Researcher: The target is a tail assembly chaperone: MTTTAKTTRSAKAKAGRFYEILKEVGAEPYTLTPEIQIPRMGIDARNRWRDASYLSLQESVLQAQALASGAKHERKDFSETIERCLLGGQYDAVRELFADNAAAWDVFLNEIREFNKVDGTDLEVDEGKGDAPETSESSG
The starting binder is a nanobody: QLQLVESGGGLVQAGGSMRLSCAASRNIYGLYVGWHRQAPGKQRELVAKILVDVTLYADSVKGRFTISRDNTKNTVYLQMNSLKVEDTAVYYCAAGWQEDIYAYWGQGTQVTVSS

Modelled complex:
């Protein structure tokens, strides 16, 4: 078995814009305990996180409006969906670890949002939100 | 990390007006944002809060203060009219993911209302 390419290719593989981007954002997982390491959200998880976050925001606005008018709103809860996006396969282990301390859980969730650079939102009002198409088919 | 920076504070005569700004380093459209204040010797108190376009005000400022946002600048404002000496305080901008739970705070801006 030959080992001919490992040294040269490894050196060149660390060059280029991709690896500069990784250095800028960090590539290491979040270490919660020696046994629990949480990778950054991949693209698909980030997209699911964003979709669930929009739905959760919509429910929060409906609830706030209902409270302001004295009405009732049965709020749908998206917190588990969002948390599973942030924590991936480590969700069950992490949830169990924090089971008895809600304040610590809240602190941790804020840290994991910061780690994934989602401590602000991706939610855009006028940009990239994909407003419903304003179509007029009558002139056709 | 999300950073909040208040500006616009200063000295104003009673009956005057002042506008505070809270500039965010990231998009805060979907977060709860609140203006709080702390007068000397008193506990910090919520003055006004906004989620999207839903607003709520403390009774002591209703009709005089208006919270608003400019989504193109990631900025939330507090317009303060008919200012009273009792409005003298350090004003803080805060943001969070849950109602009335604020994880991010600015450094504060001093508002002083002179008689």
């Amino acid at each position: 078995m030959t080992t001919t390419a490992k040294t040269t290719r490894s050196a060149k593989a660390k060059a280029g814009r991709f690896y500069e981007i990784l250095k800028e954002v960090g590539a290491e997982p979040y270490t919660l305990t020696p046994e629990i390491q949480i990778p950054r959200m991949g693209i698909d998880a980030r997209n699911r996180w964003r979709d669930a976050s929009y739905l959760s925001l919509q429910e929060s606005v409906l609830q706030a409006q209902a409270l302001a008018s004295g009405a009732k709103h049965e709020r749908k809860d998206f917190s588990e969906t969002i948390e599973r996006c942030l924590l991936g396969g480590q969700y069950d282990a992490v949830r169990e670890l924090f089971a008895d301390n809600a304040a610590a859980w809240d602190v941790f969730l804020n840290e994991i949002r910061e780690f994934n650079k989602v401590d602000g939102t991706d939610l855009e009002v006028d940009e990239g939100k994909g407003d419903a198409p304003e179509t007029s088919e009558s002139s056709g | 990390q999300l950073q909040l920076v208040e500006s616009g504070g200063g000295l104003v005569q009673a009956g005057g007006s002042m506008r505070l700004s809270c500039a965010a380093s990231r998009n805060i459209y979907g977060l709860y944002v609140g203006w709080h204040r702390q007068a000397p010797g008193k506990q910090r108190e919520l003055v006004a809060k906004i989620l999207v376009d839903v607003t709520l005000y403390a009774d002591s400022v209703k009709g005089r203060f208006t919270i608003s946002r400019d989504n193109t600048k990631n900025t939330v404002y507090l317009q303060m009219n008919s200012l009273k000496v009792e409005d003298t305080a350090v004003y803080y901008c805060a943001a969070g993911w849950q109602e009335d739970i604020y994880a991010y705070w600015g450094q504060g801006t001093q508002v002083t209302v002179s008689s």
What is the site like?

Modeller: Binder CDR2 meets a largely nonpolar target helix bearing Leu57, Val61 and Ala64, while CDR1 and CDR3 reach a more polar stretch around target Glu114, Asp119 and Thr121. Numbering is sequential along each chain, with no antibody scheme. All structures and binding effects here are computed and would need experiments to confirm them.

Researcher: Binder Leu51, in CDR2, rests against target Leu57, Ser60 and Val61. Does Leu51Val enhance affinity over the starting template?

Modeller: No, predicted affinity is diminished. No reliable pose emerges, but valine may be too short to reach the helix.

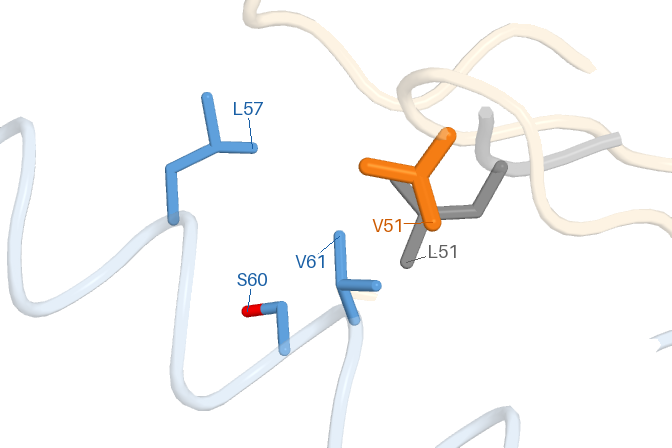
Leu51Val, with the old side chain gray, the new one orange, and target Leu57, Ser60 and Val61 blue. Each close-up shows one of several predicted models, with close polar atoms joined by dashes; the discussion ignores those that don't recur across predictions.

Researcher: Leu31, in CDR1, touches target Thr121. Does Leu31Tyr make a better binder?

Modeller: Yes, a far better one by prediction, and it becomes the template. Tyr31 lies against target Asp119. Binder Arg26 trades its bonds to target Lys117 and Asp119 for a salt bridge to Glu114, binder Asn27 gains a backbone hydrogen bond with target Gly120, and binder Leu2 loses one to Asp119. The ring may reseat the loop more favourably.

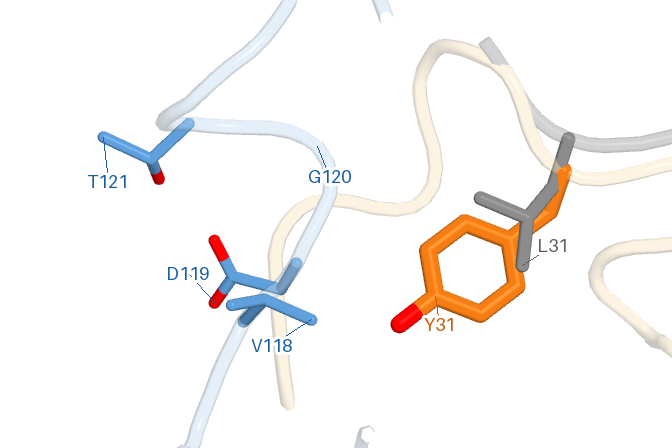
Leu31Tyr beside target Val118, Asp119, Gly120 and Thr121.

Researcher: Val52, in CDR2, contacts target Leu57 and Val61. Would you expect Val52Ile to destabilise the complex?

Modeller: Yes, severe destabilisation is predicted. The pose becomes uncertain; perhaps there is no room for another carbon.

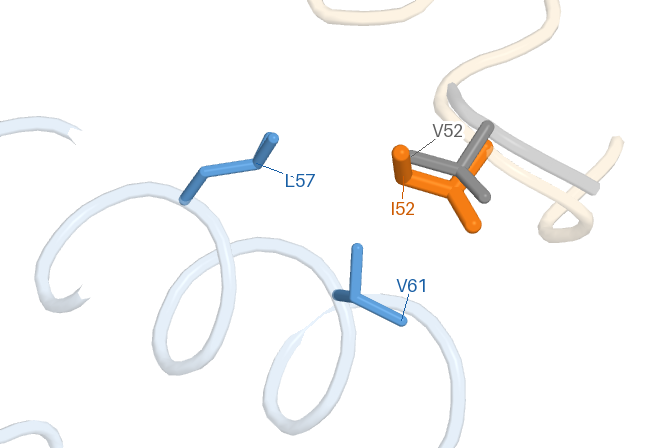
Val52Ile laid onto the template's pose, with target Leu57 and Val61.

Researcher: CDR1's Tyr29 lies against target Leu57, Gly120, Leu123 and Glu124, while CDR3's Gln98 grazes target Asp106. Is binding up, down or flat after Tyr29Arg with Gln98Gly?

Modeller: Far down in the prediction, with no dependable pose. Losing a ring that spans both target patches could hurt, as could glycine loosening CDR3, but the effects cannot be separated.

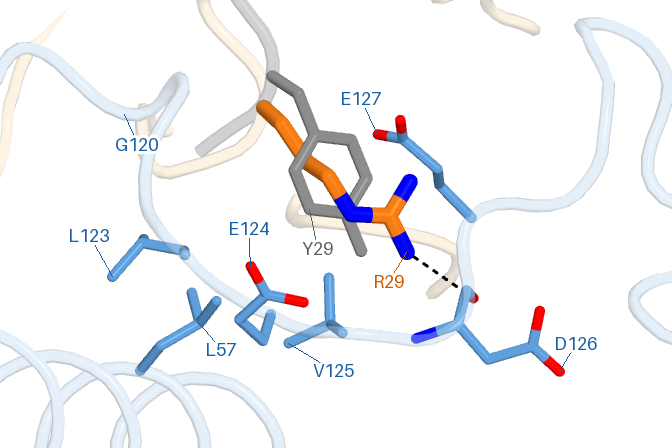
Tyr29Arg among target Leu57, Gly120, Leu123 and Glu124.

Researcher: Back at binder Val52, against target Leu57 and Val61, does Val52Leu favour binding or disfavour it?

Modeller: It strongly disfavours predicted binding, and the placement is unresolved. With both larger residues faring badly, a tight fit seems likely.

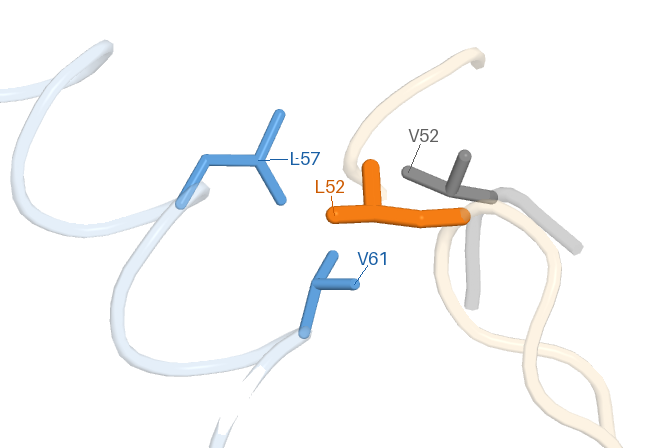
Val52Leu overlaid on the template's pose, near target Leu57 and Val61.

Researcher: In CDR1, Arg26 pairs with target Glu114 and Tyr31 touches target Asp119. How would Arg26Asn with Tyr31Val change engagement?

Modeller: They greatly weaken modelled engagement, leaving no trustworthy pose. Given tyrosine's earlier benefit, I suspect the lost ring, though this pair does not isolate it.

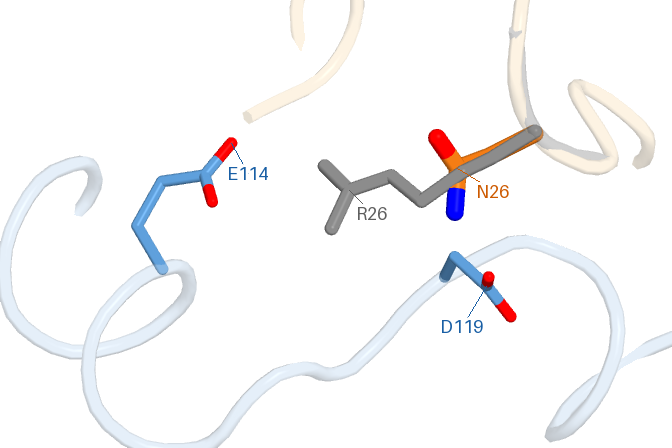
Arg26Asn laid onto the template's pose, with target Glu114 and Asp119.

Researcher: Trp97, in CDR3, contacts target Arg113, Val118, Asp119 and Leu123. Does Trp97Tyr enhance affinity?

Modeller: No, computed affinity is greatly diminished. Tyrosine keeps only Arg113 of those partners, although binder Gln98 gains a hydrogen bond to target Asp106. A single ring probably cannot cover the same surface.

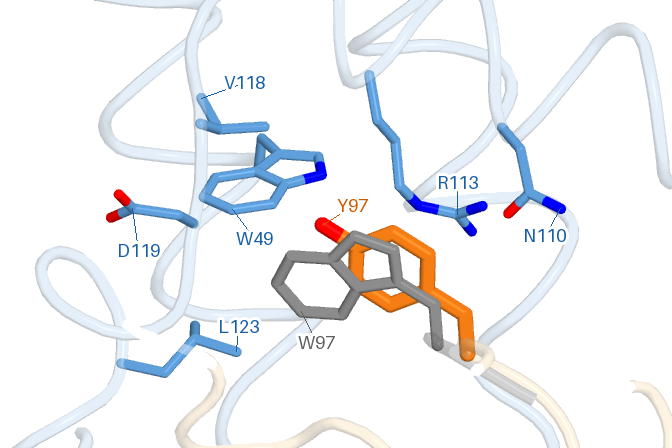
Trp97Tyr among target Arg113, Val118, Asp119 and Leu123.

Researcher: CDR1's Gly30 brushes target Leu57 and Leu123, and CDR3's Ile101 brushes target Asp106. Does Gly30Pro with Ile101Thr make a better binder?

Modeller: No, a much worse one is predicted, without a settled pose. Such light contacts don't explain it. Proline might distort CDR1, but either change could be responsible.

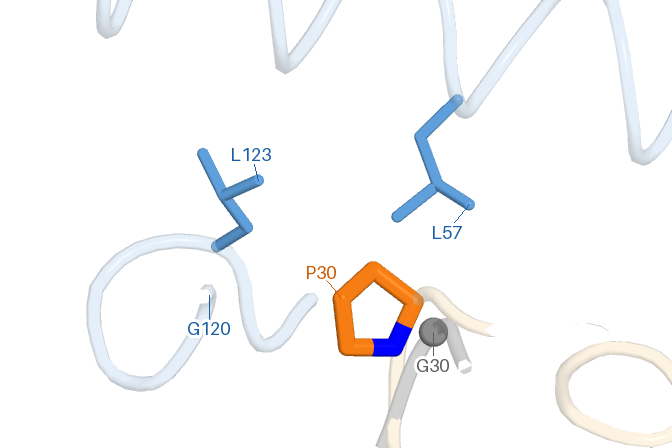
Gly30Pro near target Leu57, Gly120 and Leu123.

Researcher: Val54, in CDR2, sits against target Ala64 and Gln65. Would Val54Met destabilise the complex?

Modeller: Yes, the complex is expected to be far less stable. Its geometry is uncertain, but long, flexible methionine may fit poorly so near the helix.

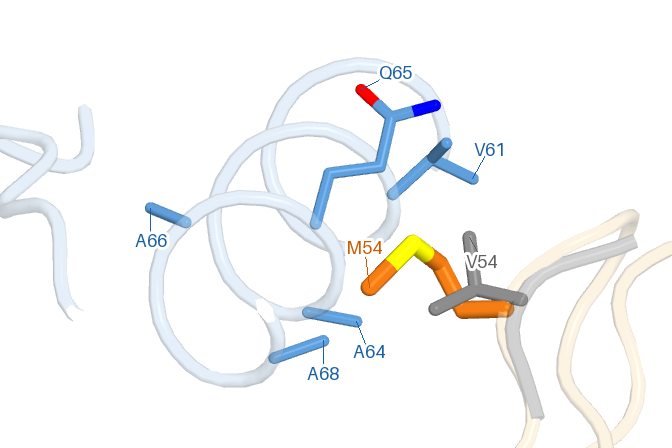
Val54Met overlaid on the template's pose, with target Val61, Ala64, Gln65 and Ala68.

Researcher: Binder Arg26 has that salt bridge to target Glu114. Up, down or flat after Arg26Tyr?

Modeller: Predicted binding is sharply down. Tyrosine hydrogen-bonds to Glu114 and touches both it and target Asp119, while binder Trp97 loses its Asp119 contact. The rigid ring may disturb neighbouring packing.

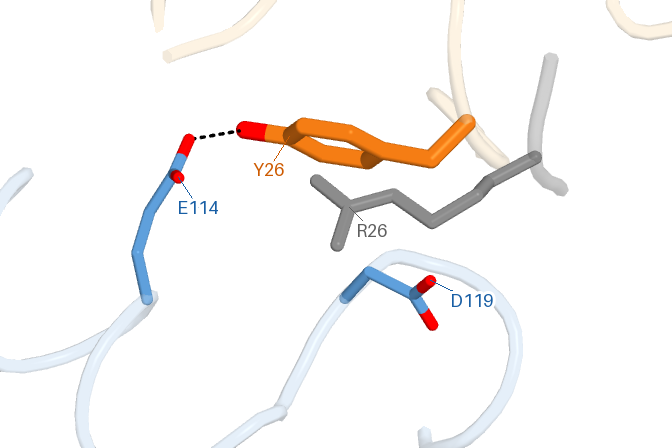
Arg26Tyr beside target Glu114 and Asp119.

Researcher: Binder Asn27 nestles against target Gly120 and Thr121, hydrogen-bonding to Gly120's backbone and to Glu124. CDR3's Ala103 touches target Asn110. Does Asn27Tyr with Ala103Gln favour binding?

Modeller: The pair heavily disfavours computed binding, and no clear pose results. Both changes add bulk, so either could crowd the interface.

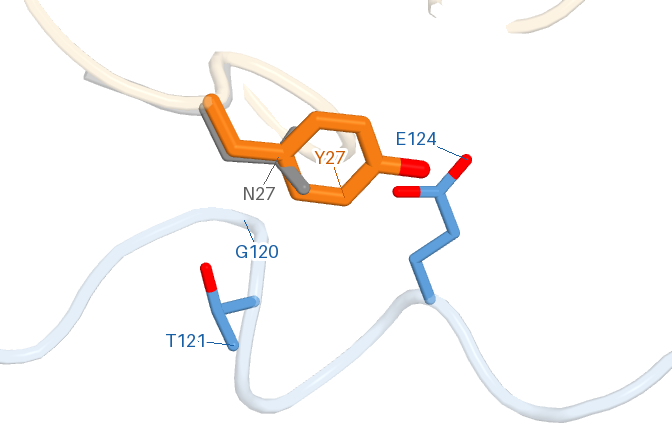
Asn27Tyr laid onto the template's pose, with target Gly120, Thr121 and Glu124.

Researcher: How would Asn27His alone, replacing that same hydrogen-bonded asparagine, change engagement?

Modeller: It greatly weakens predicted engagement. The new contacts are uncertain, but a ring may not fit where the small amide does.

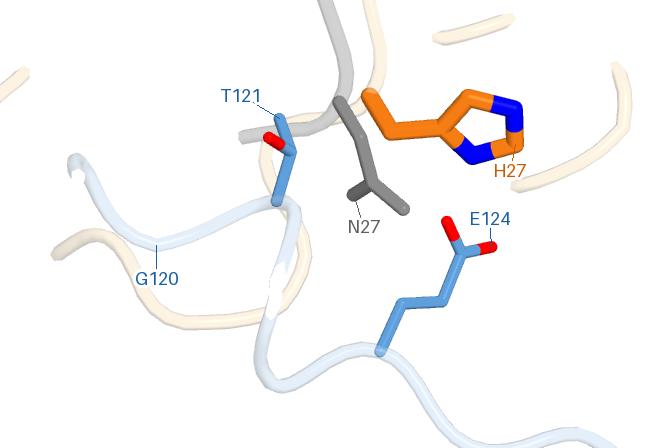
Asn27His near target Gly120, Thr121 and Glu124.

Researcher: CDR2's Thr55 has no consistent target contact, and binder Gln98 only skims target Asp106. Does Thr55Pro with Gln98Lys enhance affinity?

Modeller: Yes, predicted affinity is enhanced, and both changes join the template. Lys98 forms a salt bridge with Asp106, and Pro55 just reaches target Ala68. Charge pairing is a plausible reason, though proline may also help by stiffening CDR2.

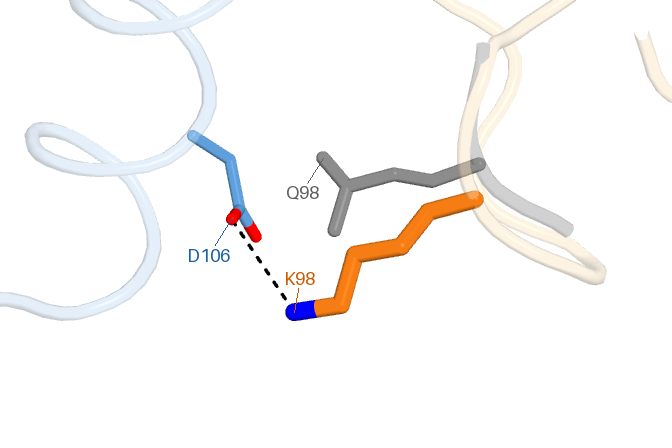
Gln98Lys beside target Asp106.

Researcher: Binder Asn27 now hydrogen-bonds to target Thr121 as well as Gly120 and Glu124. Does Asn27Lys make a better binder?

Modeller: No, a worse one, as modelled. Lysine keeps the backbone bond and packing and forms a salt bridge with Glu124, but the Thr121 hydrogen bond goes, as does one from binder framework Asn71 to Glu124. The charge pair apparently cannot replace that network.

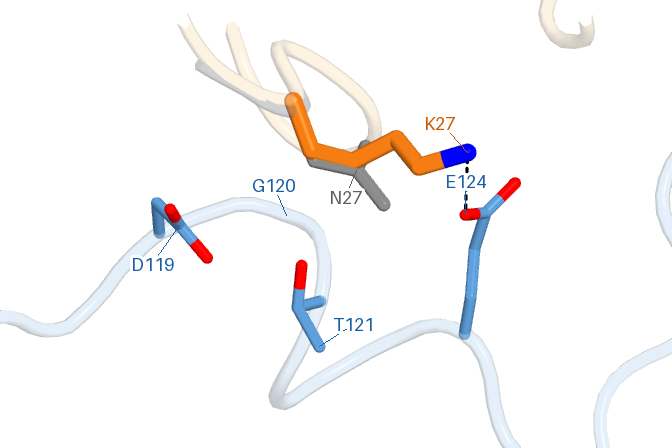
Asn27Lys among target Asp119, Gly120, Thr121 and Glu124.

Researcher: In this template, binder Arg26 forms salt bridges with target Glu114 and Asp119. Would Arg26Asn alone destabilise the complex?

Modeller: No, predicted stability stays about the same, and the template keeps arginine. Asparagine merely grazes Asp119, so those bridges seem dispensable. That points further towards Tyr31Val in the earlier pair, although the template differs.

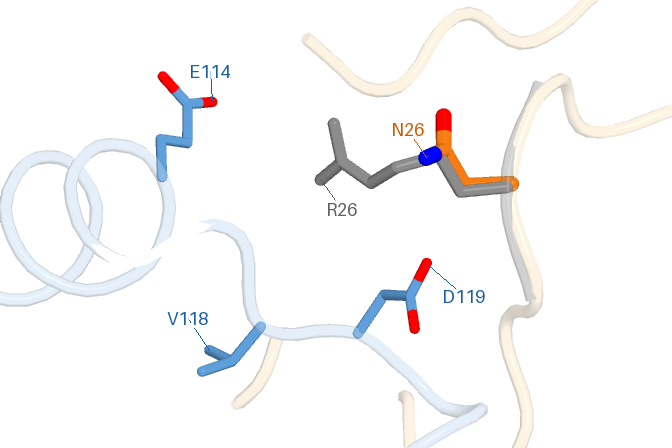
Arg26Asn near target Glu114, Val118 and Asp119.

Researcher: Tyr32, in CDR1, hydrogen-bonds to target Ser60. Up, down or flat after Tyr32Asp?

Modeller: Steeply down, by prediction, with no convincing pose. A short, charged side chain probably suits this largely nonpolar helix less than a ring does.

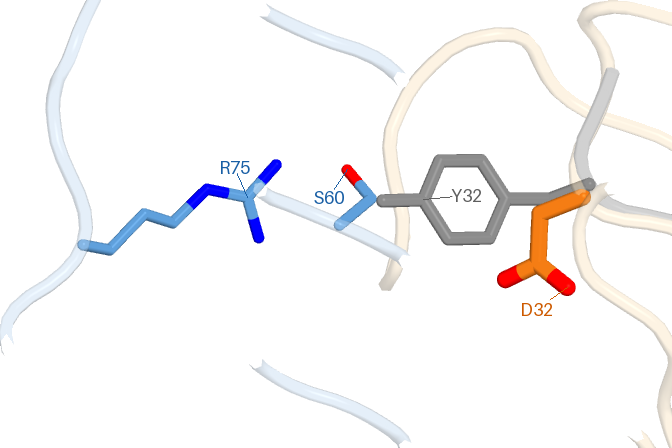
Tyr32Asp with target Ser60 and Arg75.

Researcher: Does Tyr32Trp, replacing the same partner of target Ser60, favour binding or disfavour it?

Modeller: It favours predicted binding and is kept. Trp32 gives up the hydrogen bond and rests on target Ala64, while binder Leu56 gains contact with target Ala68. Broader nonpolar packing likely outweighs the lost bond.

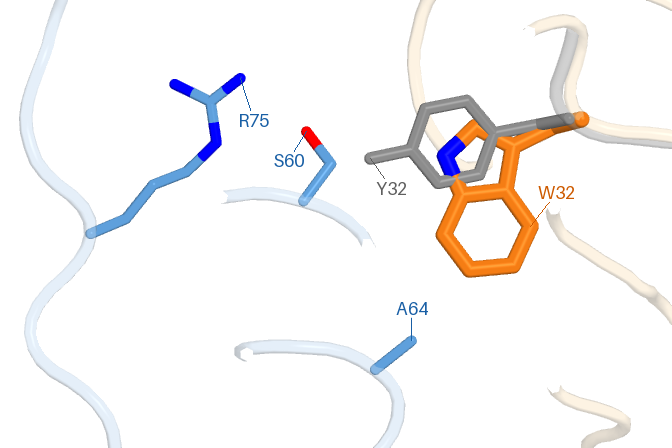
Tyr32Trp with target Ser60, Ala64 and Arg75.

Researcher: Which design ranks highest overall?

Modeller: The one carrying Leu31Tyr, Tyr32Trp, Thr55Pro and Gln98Lys, which has a confidently modelled interface and is predicted to bind far better than the start: QLQLVESGGGLVQAGGSMRLSCAASRNIYGYWVGWHRQAPGKQRELVAKILVDVPLYADSVKGRFTISRDNTKNTVYLQMNSLKVEDTAVYYCAAGWKEDIYAYWGQGTQVTVSS

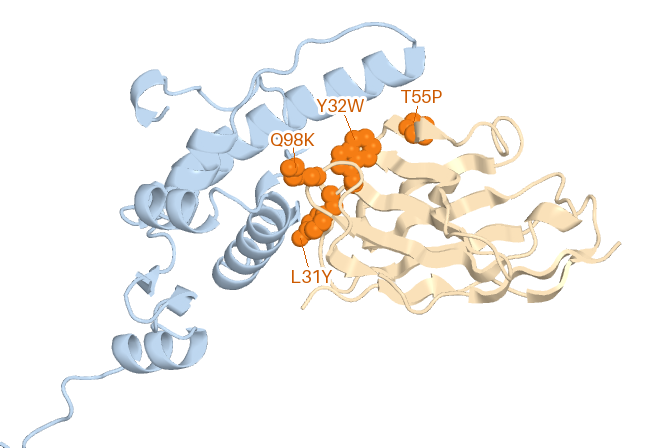
The final complex, target pale blue and binder pale orange, with side chains that differ from the start as orange spheres.

Researcher: What does this target want from a binder?

Modeller: Against the target helix, the predictions favour closely sized nonpolar binder residues: Leu51, Val52, Val54 and the broad Trp32. Along target residues 113 to 124, they favour binder aromatics Tyr31 and Trp97, probably Tyr29 too, and the small, hydrogen-bonding Asn27. Binder Lys98, facing target Asp106, and Pro55 are supported only as a pair. Binder position 26 accepts arginine or asparagine, but not tyrosine.

They argue against shrinking binder positions 51 or 97, enlarging 52 or 54, putting aspartate at 32, or replacing Asn27 with a ring or lysine. Here, fit appears to matter more than simply adding salt bridges.